# Reading an antibody interface with ZapA

The target is the cell division protein ZapA from Alphaproteobacteria: MGQVTVTINERTYTVACDDGQEEHIRQLGDYLDARARELVRTVGMVSDNLLLVMTALTVADELTDAHGELEALRGDGEAREQAEADVVESLDAVAQRISTVADRLDRS

The starting binder is an antibody Fv: VH: EVQLVESGGGLVQPGGSLRLSCAASGYNFGIGKTHWVRQAPGKGLEWVARVNPKSGATSYNQKFKGRFTLSVDNSKNTAYLQMNSLRAEDTAVYYCARLFLFWWGQGTLVTVSS VL: DIQMTQSPSSLSASVGDRVTITCRSSQSIDDSPFFNLLHWYQQKPGKAPKLLIYTIDNLESGVPSRFSGSGSGTDFTLTISSLQPEDFATYFCSQLNYKSATFGQGTKVEIK

Predicted complex (target, then binder):
């Protein structure tokens, strides 16, 4: 059982972790600290409780933005595939009209 | 303390255009989204749109689609709401609010009338 | 979009009374992907809305302890435990998720 010290806006927290997870937990703490310090520069002095809540909300909001970008990229791929399918369908429709005209000419 | 100052309101004729500004003083504008919320006289609050100042990405209330456009100038810590094709029902006090609607400005009045 | 319905639209009460305002969402906010934030605001005539309660039950700094919030799912309550003369105002709930925000229509509190 390992332990890691995490600093969030100059306050320290000791977190227990599985052996080998210490650097991962440190990196997560650094990420949260960067967001918290940016929030303090944006809103000034707020209570520690509100700062942690705002930090958590900011991370959640960034997650939703990233999710939305991923879904838009998936939708763009689907839109492109549909556009290609529509072109193929149109070409097939033209080919059938040509065949129909050729058939009518042959009957005569 | 965050101070948000809206400006650019005024009297405009129907069909006209107006650009509102939301300026933050003393602090970095770059984290957290900026929202616009309006309130018609004697009515409730209505969310208009939001912008992410880092990416410039926007989201709009579908009611205003195509008429209102948000942008951000981070060098001035200012968000803008461009309102076009204004109608009498757009008459309202327009507020900017930041960081999950925690902090609000004092509002700027837009009056659309002949 | 999630609709917010407040009740009552207005009320009259005496100083010292316990006041309860309710807000109902059209969908459970517990089921929202990522987050859904429920806030309560006070608005006095000619003023911007002032945040009272954030995320259902957290009191904003400087707000008197007579204000409290509670609820879950679709049903949320703002309570003023002992109404004071300065509490004459209109109160709004809001929800904010990753797509949009919506507001209750407001509750006007008048002192008898």
């Amino acid at each position: 059982m390992g332990q890691v010290t995490v600093t969030i806006n100059e306050r320290t927290y000791t977190v227990a972790c599985d052996d080998g997870q210490e650097e991962h937990i440190r990196q997560l703490g650094d990420y949260l600290d960067a967001r918290a310090r940016e929030l303090v520069r944006t809103v000034g002095m707020v209570s520690d409780n509100l700062l942690l809540v705002m930090t958590a909300l900011t991370v959640a909001d960034e997650l939703t933005d990233a999710h939305g970008e991923l879904e838009a990229l998936r939708g763009d791929g689907e839109a492109r595939e549909q556009a290609e399918a529509d072109v193929v369908e149109s070409l097939d429709a033209v080919a059938q009209r040509i065949s129909t005209v050729a058939d009518r000419l042959d009957r005569s | 303390e965050v101070q948000l100052v809206e400006s650019g309101g005024g009297l405009v004729q129907p069909g006209g255009s107006l650009r509102l500004s939301c300026a933050a003083s003393g602090y970095n504008f770059g984290i957290g989204k900026t929202h616009w919320v309006r309130q018609a006289p004697g009515k409730g609050l209505e969310w208009v749109a939001r912008v992410n100042p880092k990416s410039g990405a926007t989201s709009y209330n579908q009611k205003f689609k195509g008429r209102f456009t948000l942008s951000v100038d981070n060098s001035k810590n200012t968000a803008y709401l461009q309102m076009n094709s204004l109608r009498a029902e757009d008459t309202a006090v327009y507020y900017c609010a930041r960081l999950f609607l925690f902090w609000w400005g004092q509002g700027t009045l837009v009056t659309v009338s002949s | 979009d999630i609709q917010m319905t407040q009740s009552p639209s207005s009320l009259s009460a005496s100083v010292g009374d316990r006041v309860t305002i309710t807000c109902r969402s059209s969908q459970s906010i517990d089921d929202s992907p990522f987050f859904n934030l429920l806030h309560w605001y006070q608005q006095k005539p000619g003023k911007a809305p002032k945040l009272l309660i954030y995320t259902i039950d957290n009191l904003e700094s400087g707000v008197p302890s007579r204000f409290s919030g509670s609820g879950s799912g679709t049903d949320f309550t703002l309570t003023i435990s002992s109404l004071q003369p300065e509490d004459f105002a209109t109160y709004f709930c809001s929800q904010l998720n990753y797509k949009s925000a919506t507001f209750g229509q407001g509750t006007k509190v008048e002192i008898k």

The site is largely helical. Target Leu39, Val43, Leu50, Met54 and Leu57 form a nonpolar patch, flanked by Arg35, Glu38 and Arg41 on one stretch and by Asp61, Glu62 and Asp65 on another.

None of these binders has been made or assayed, so all structures and outcomes are predictions. Each candidate is compared with the template, the best design so far. Binder residues are marked heavy-chain or light-chain and numbered sequentially along each chain.

## Heavy-chain CDR3 and the surrounding loops

Candidate 1. Do heavy-chain L99F and W103V with light-chain F34Q raise binding?

Result: They don't; they lower predicted binding. In the template, heavy-chain Leu99 and Trp103 cover target Val43 and Met54, while light-chain Phe34 meets target Leu63 and Thr64. The candidate has no reliable placement, so disrupted nonpolar packing is only an inference.

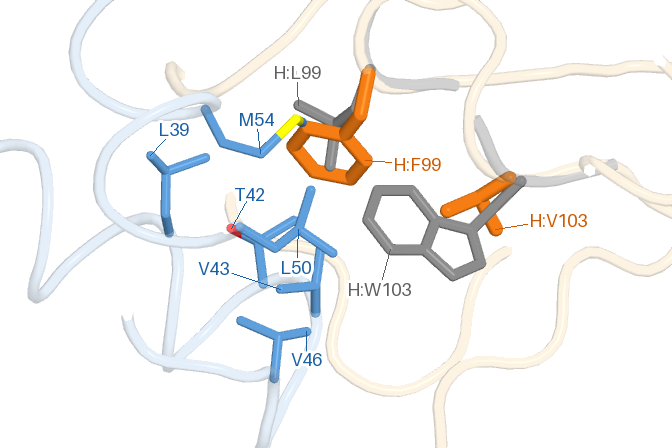
Heavy-chain L99F and W103V are overlaid on the template pose near target Val43 and Met54, with old side chains gray, new ones orange and target residues blue. Throughout, dashed lines are the polar contacts of just the one model drawn; the text follows the consensus of the predictions, so the two can differ.

Candidate 2. Do heavy-chain N52K and K54Q with light-chain F34Y make the antibody bind better?

Result: No, modelled binding stays about the same, and the template stands. Heavy-chain Lys52 turns a hydrogen bond with target Asp65 into a salt bridge, and light-chain Tyr34 hydrogen-bonds to target His67. Heavy-chain Gln54 gives up a salt bridge to target Glu38, which may offset those gains.

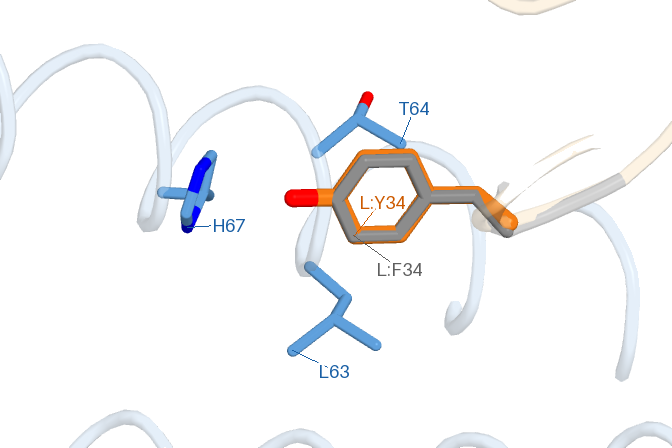
Light-chain F34Y is shown with target Leu63, Thr64 and His67.

Candidate 3. Do heavy-chain Y27I and light-chain E60M and Y98H undermine what the template does well?

Result: No, they are predicted to build on it, and all three enter the template. Light-chain Met60 packs against target Leu50, which glutamate only grazed; a nonpolar side chain plausibly suits that leucine better than a charge. Heavy-chain Ile27 keeps target Thr42 but loses Val43, and light-chain His98 still meets target Thr64. No single mutation can take the credit.

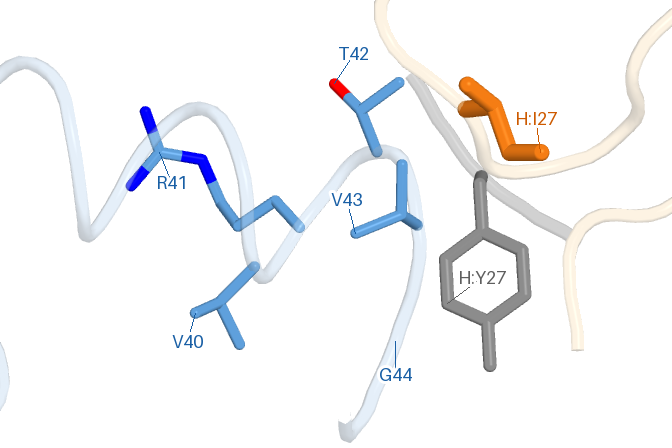
Heavy-chain Y27I is shown with target Thr42 and Val43.

Candidate 4. What do heavy-chain G26R and L99R with light-chain Y54F do to binding?

Result: They impair predicted binding. Heavy-chain Arg99 trades the leucine's contact with target Met54 for Leu39 and a salt bridge to Glu38. Heavy-chain Arg26 gains a backbone hydrogen bond to target Arg41, and light-chain Phe54 exchanges target Val53 for Met54 and Leu57. The antibody shifts, however, and heavy-chain Val2 and Ile31 lose packing, which may outweigh the new bonds.

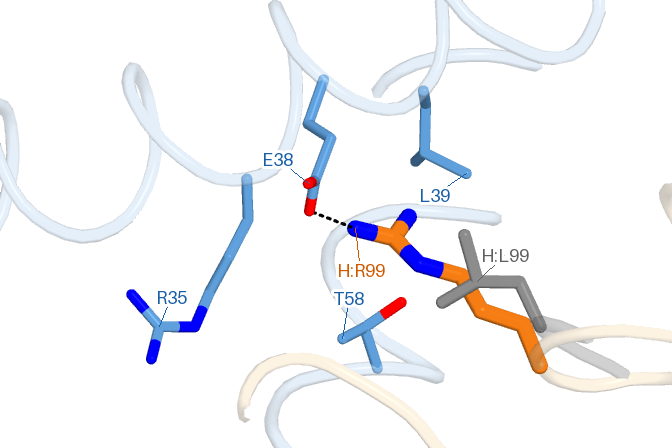
Heavy-chain L99R is shown with target Glu38 and Leu39.

## Around target Leu50, Leu57 and Asp61

Candidate 5. Are heavy-chain K54A and light-chain L37Y and H98Y expected to increase affinity?

Result: No; a large decrease is expected, with no dependable pose. Alanine cannot keep the salt bridge from heavy-chain Lys54 to target Glu62, and light-chain H98Y merely restores the starting residue beside target Thr64. Since candidate 2 tolerates losing that lysine, suspicion falls on light-chain Tyr37, perhaps too bulky where leucine meets target Leu57.

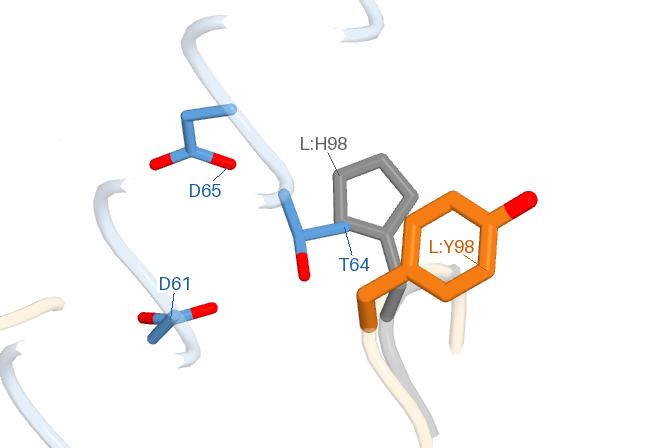
Light-chain H98Y is overlaid on the template pose near target Asp61, Thr64 and Asp65.

Candidate 6. Do heavy-chain I27Y and F100D with light-chain F34N raise binding?

Result: They don't; predicted binding falls sharply, and the placement is uncertain. The template's heavy-chain Phe100 lies across target Met54, Leu57, Thr58 and Asp61. Aspartate would remove that ring and bring one acid near another, a likely penalty. Light-chain F34N also removes a ring from target Thr64 and His67, while heavy-chain I27Y is a reversion.

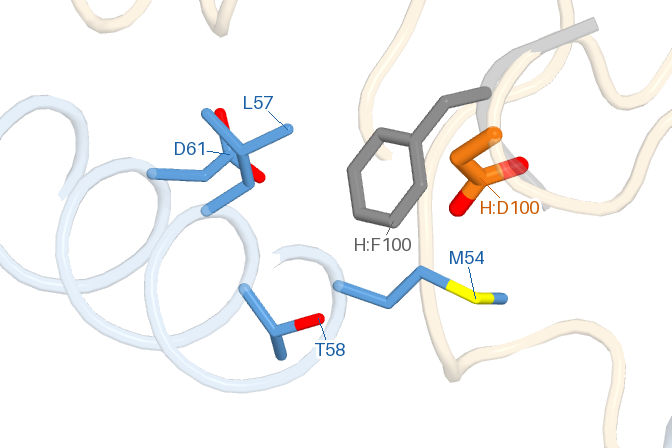
Heavy-chain F100D is shown with target Met54, Leu57, Thr58 and Asp61.

Candidate 7. Do heavy-chain G26F and F102V with light-chain Y54D help the antibody bind?

Result: No, it is predicted to bind far worse, without a trustworthy pose. Heavy-chain Phe102 and light-chain Tyr54 both cover target Leu50 in the template, so a small side chain and an acid probably serve that patch poorly. Heavy-chain G26F adds bulk near target Arg41, with unknown effect.

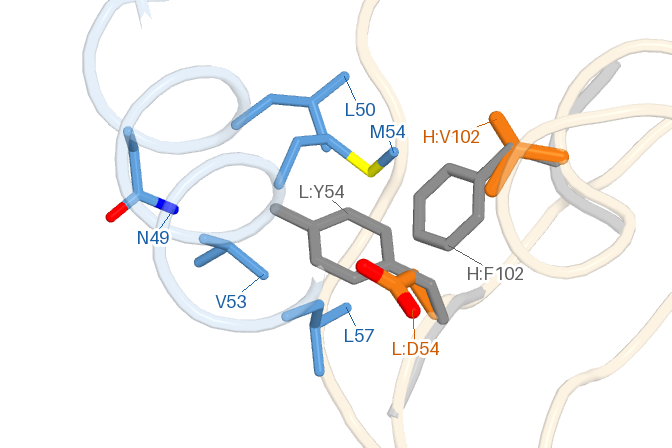
Light-chain Y54D and heavy-chain F102V are overlaid on the template pose near target Leu50, Val53 and Met54.

Candidate 8. Do heavy-chain N52K and F102D with light-chain F35Y undermine the template's hold?

Result: Yes, severely in the prediction, and no convincing pose emerges. Heavy-chain N52K, beside target Asp65, is tolerated in candidate 2, and light-chain F35Y keeps a ring at the position facing target Asp61. The likeliest cause is heavy-chain Asp102, a charge where phenylalanine covers target Leu50 and Met54.

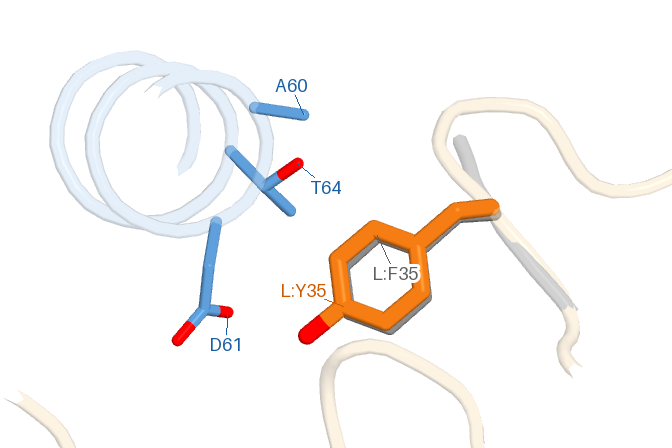
Light-chain F35Y is overlaid on the template pose near target Ala60, Asp61 and Thr64.

Candidate 9. How do heavy-chain L99Y and light-chain F34N and Y54F affect binding?

Result: They weaken modelled binding. Heavy-chain Tyr99 keeps target Met54, adding Leu39 and a hydrogen bond to Thr58, but the antibody moves and heavy-chain Ile31 loses that threonine. Light-chain Asn34 leaves target Thr64 and His67, while light-chain Phe54 packs as before. The new hydrogen bond may come at the expense of overall fit.

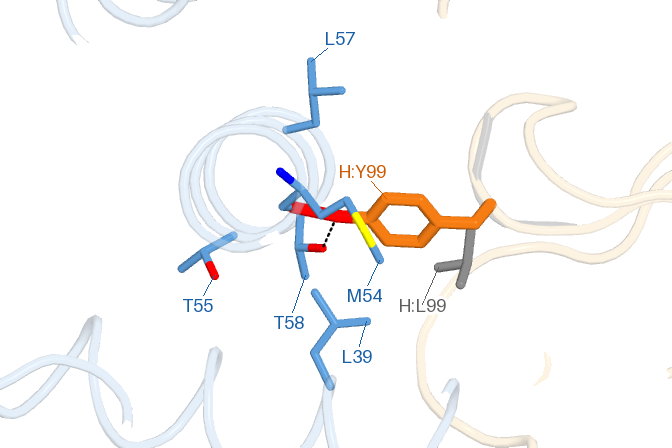
Heavy-chain L99Y is shown with target Leu39, Met54 and Thr58.

## The CDR1 loops

Candidate 10. Should heavy-chain I31V with light-chain F34Y and F35D increase affinity?

Result: No; little change is expected, and the template is kept. Heavy-chain Val31 retains target Glu38 and Leu39 but loses Thr42 and Thr58. Light-chain Tyr34 and Asp35 give up packing on target Thr64, His67 and Asp61. The contacts do not explain why this costs so little.

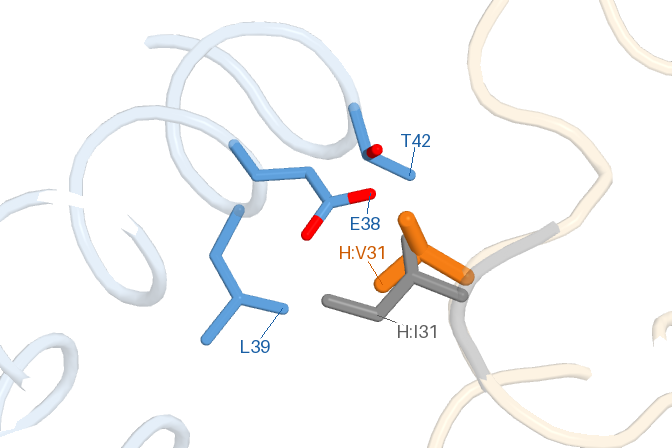
Heavy-chain I31V is shown with target Glu38, Leu39 and Thr42.

Candidate 11. Do heavy-chain I31V and light-chain F35L and Y54H raise binding?

Result: They don't; computed binding is about flat, so none is adopted. Heavy-chain Val31 again has shorter reach, and light-chain His54 keeps target Leu50 but loses Val53. Light-chain Leu35 adds target Leu57 to its contact with Asp61, possibly compensating.

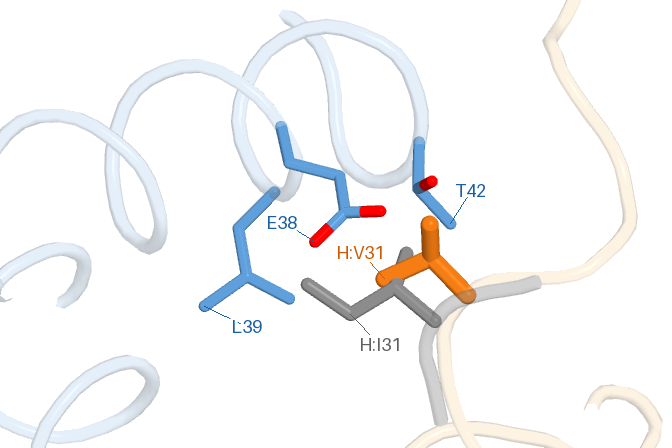
Heavy-chain I31V appears beside target Glu38, Leu39 and Thr42.

Candidate 12. Do light-chain F34G, F35Y and L37F make the antibody bind better?

Result: No, it binds worse in the model. Light-chain Gly34 loses target Thr64 and His67, although light-chain Tyr35 gains a hydrogen bond to target Asp61. Light-chain Phe37 still meets target Leu57, and heavy-chain Ile31 slips off target Thr42. A floppier loop or crowding against target Leu57 could be responsible.

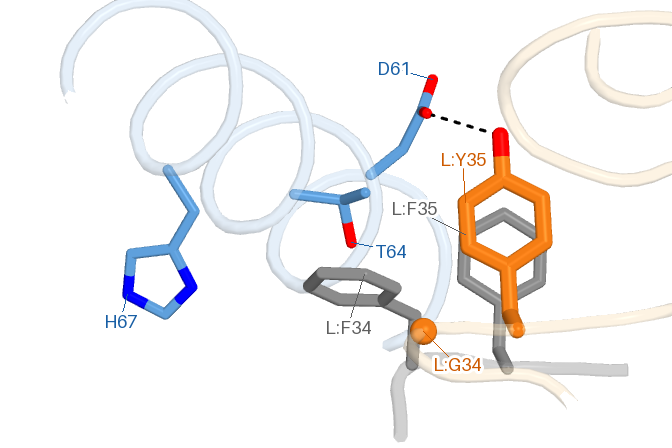
Light-chain F35Y and F34G are shown with target Asp61, Thr64 and His67.

Candidate 13. Do heavy-chain N28G and G30T with light-chain L37V undermine the template's strengths?

Result: No, predicted binding improves, and all three join the template. Heavy-chain Gly28 loses a hydrogen bond to target Glu38 but keeps the backbone bond to Thr42, while heavy-chain Thr30 only brushes the target. Light-chain Val37 still meets target Leu57. Elsewhere, light-chain Tyr54 gains a hydrogen bond to the backbone of target Leu50, and light-chain Asn58 gains one to target Asn49. The smaller valine may let the light chain settle closer, though no candidate isolates it.

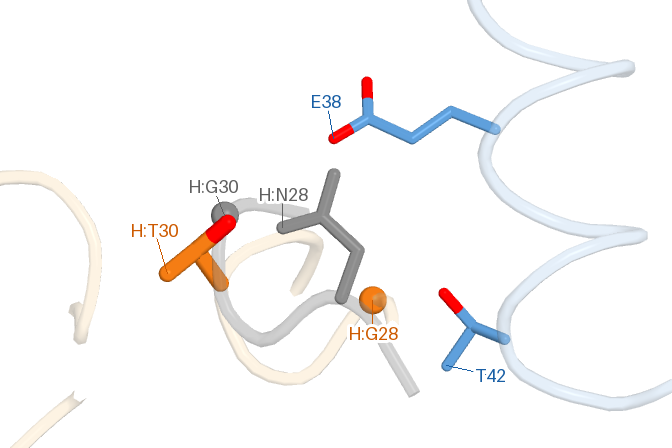
Heavy-chain N28G and G30T are shown with target Glu38 and Thr42.

## The heavy chain along target Glu38, Thr42 and Thr58

Candidate 14. What do heavy-chain G28K, I31V and N52F do to binding?

Result: They impair computed binding. Heavy-chain Lys28 loses the backbone hydrogen bond to target Thr42, and heavy-chain Phe52 cannot hydrogen-bond to target Asp65. Heavy-chain Val31 loses target Leu39 and Thr58, but valine is tolerated earlier, so the missing bonds seem the likelier cause.

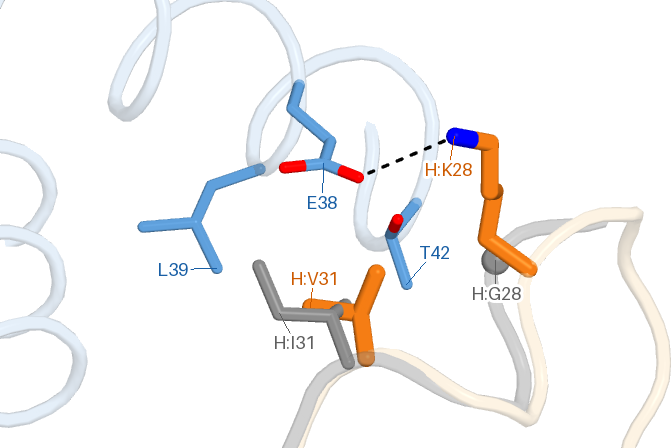
Heavy-chain I31V and G28K are shown with target Glu38, Leu39 and Thr42.

Candidate 15. Are heavy-chain I31Y and F100R with light-chain F34L expected to increase affinity?

Result: No; a steep drop is expected, and the antibody cannot be placed reliably. Heavy-chain Arg100 puts a charge where a ring covers target Leu57, Thr58 and Asp61. Heavy-chain Tyr31 may crowd target Leu39 and Thr42, while light-chain Leu34 offers less surface to target Leu63, Thr64 and His67. Their effects cannot be separated.

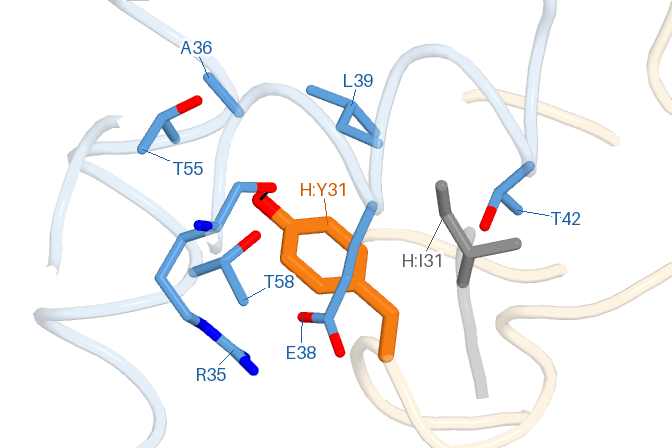
Heavy-chain I31Y is shown with target Glu38, Leu39, Thr42 and Thr58.

Candidate 16. Do heavy-chain I27Y, I31L and K54R raise binding?

Result: They don't; predicted binding is roughly level, and the template stays. Replacing glancing contacts, heavy-chain Tyr27 hydrogen-bonds to target Arg41, and heavy-chain Arg54 forms salt bridges with target Glu38 and Glu62. However, that arginine nears the like charge of target Arg35, heavy-chain Leu31 loses target Thr42 and Thr58, and heavy-chain Gly28 loses its backbone bond. Gains and losses may cancel.

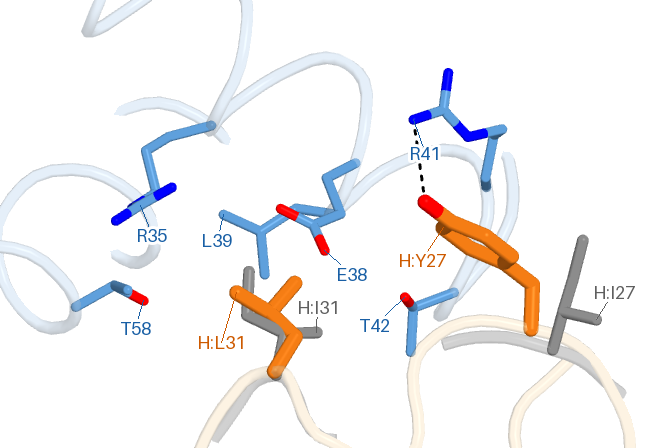
Heavy-chain I31L and I27Y are shown with target Glu38, Leu39, Arg41 and Thr42.

Candidate 17. Do heavy-chain G28N, L99D and F100Y give a tighter binder?

Result: No, weaker binding is predicted. Heavy-chain Tyr100 preserves the ring's packing and adds a hydrogen bond to target Asp61. Yet heavy-chain Asp99 sets an acid against nonpolar target Met54, probably a poor exchange for leucine, and heavy-chain Asn28 loses the backbone bond to target Thr42.

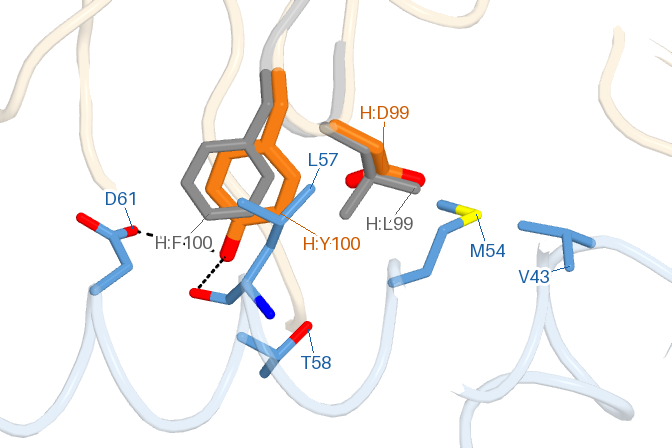
Heavy-chain F100Y and L99D are shown with target Met54, Leu57 and Asp61.

Candidate 18. Do heavy-chain I31N and L99S with light-chain F35H undermine what the template does well?

Result: Yes, they weaken its predicted hold. Heavy-chain Asn31 trades broad packing for a hydrogen bond to target Thr42, heavy-chain Ser99 scarcely reaches target Met54, and light-chain His35 lets go of target Leu57, Ala60 and Asp61. Together, the polar replacements appear unable to make up for the lost nonpolar surface.

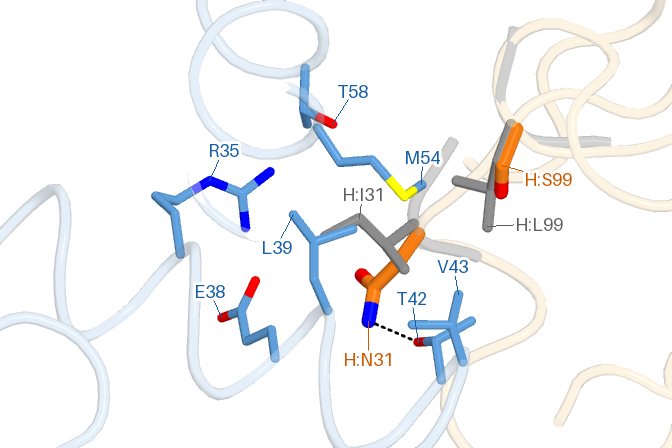
Heavy-chain I31N and L99S are shown with target Leu39, Thr42 and Met54.

## The whole interface

Candidate 13 is the best design overall: VH: EVQLVESGGGLVQPGGSLRLSCAASGIGFTIGKTHWVRQAPGKGLEWVARVNPKSGATSYNQKFKGRFTLSVDNSKNTAYLQMNSLRAEDTAVYYCARLFLFWWGQGTLVTVSS VL: DIQMTQSPSSLSASVGDRVTITCRSSQSIDDSPFFNVLHWYQQKPGKAPKLLIYTIDNLMSGVPSRFSGSGSGTDFTLTISSLQPEDFATYFCSQLNHKSATFGQGTKVEIK

It carries heavy-chain Y27I, N28G and G30T and light-chain L37V, E60M and Y98H. It is predicted to bind far better than the start, with moderate confidence in the modelled interface.

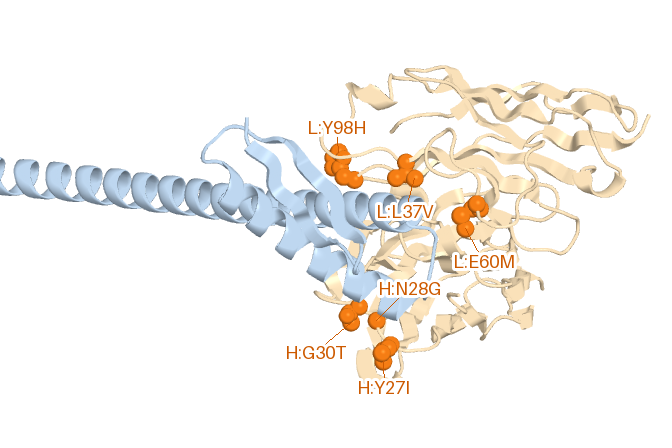
The final complex shows the target in pale blue, the binder in pale orange and side chains that differ from the start as orange spheres.

The predictions favor a nonpolar center: aromatic heavy-chain Phe100, Phe102 and Trp103, together with heavy-chain Leu99, over target Val43, Leu50, Met54 and Leu57. Heavy-chain position 31 suits an aliphatic side chain against target Leu39. Compact light-chain Val37 and nonpolar light-chain Met60 both belong to improved candidates, although neither is tried alone.

Around that center, the favored design keeps salt bridges from heavy-chain Lys33 to target Asp61 and Asp65, a hydrogen bond from heavy-chain Asn52 to target Asp65, and a backbone bond from heavy-chain Gly28 to target Thr42. Light-chain positions 34 and 35 tolerate some variation.

The predictions argue against candidates with charges at heavy-chain 99, 100 or 102, or rings at heavy-chain 99 or light-chain 37. They also disfavor gaining a hydrogen bond or salt bridge at the cost of the central packing.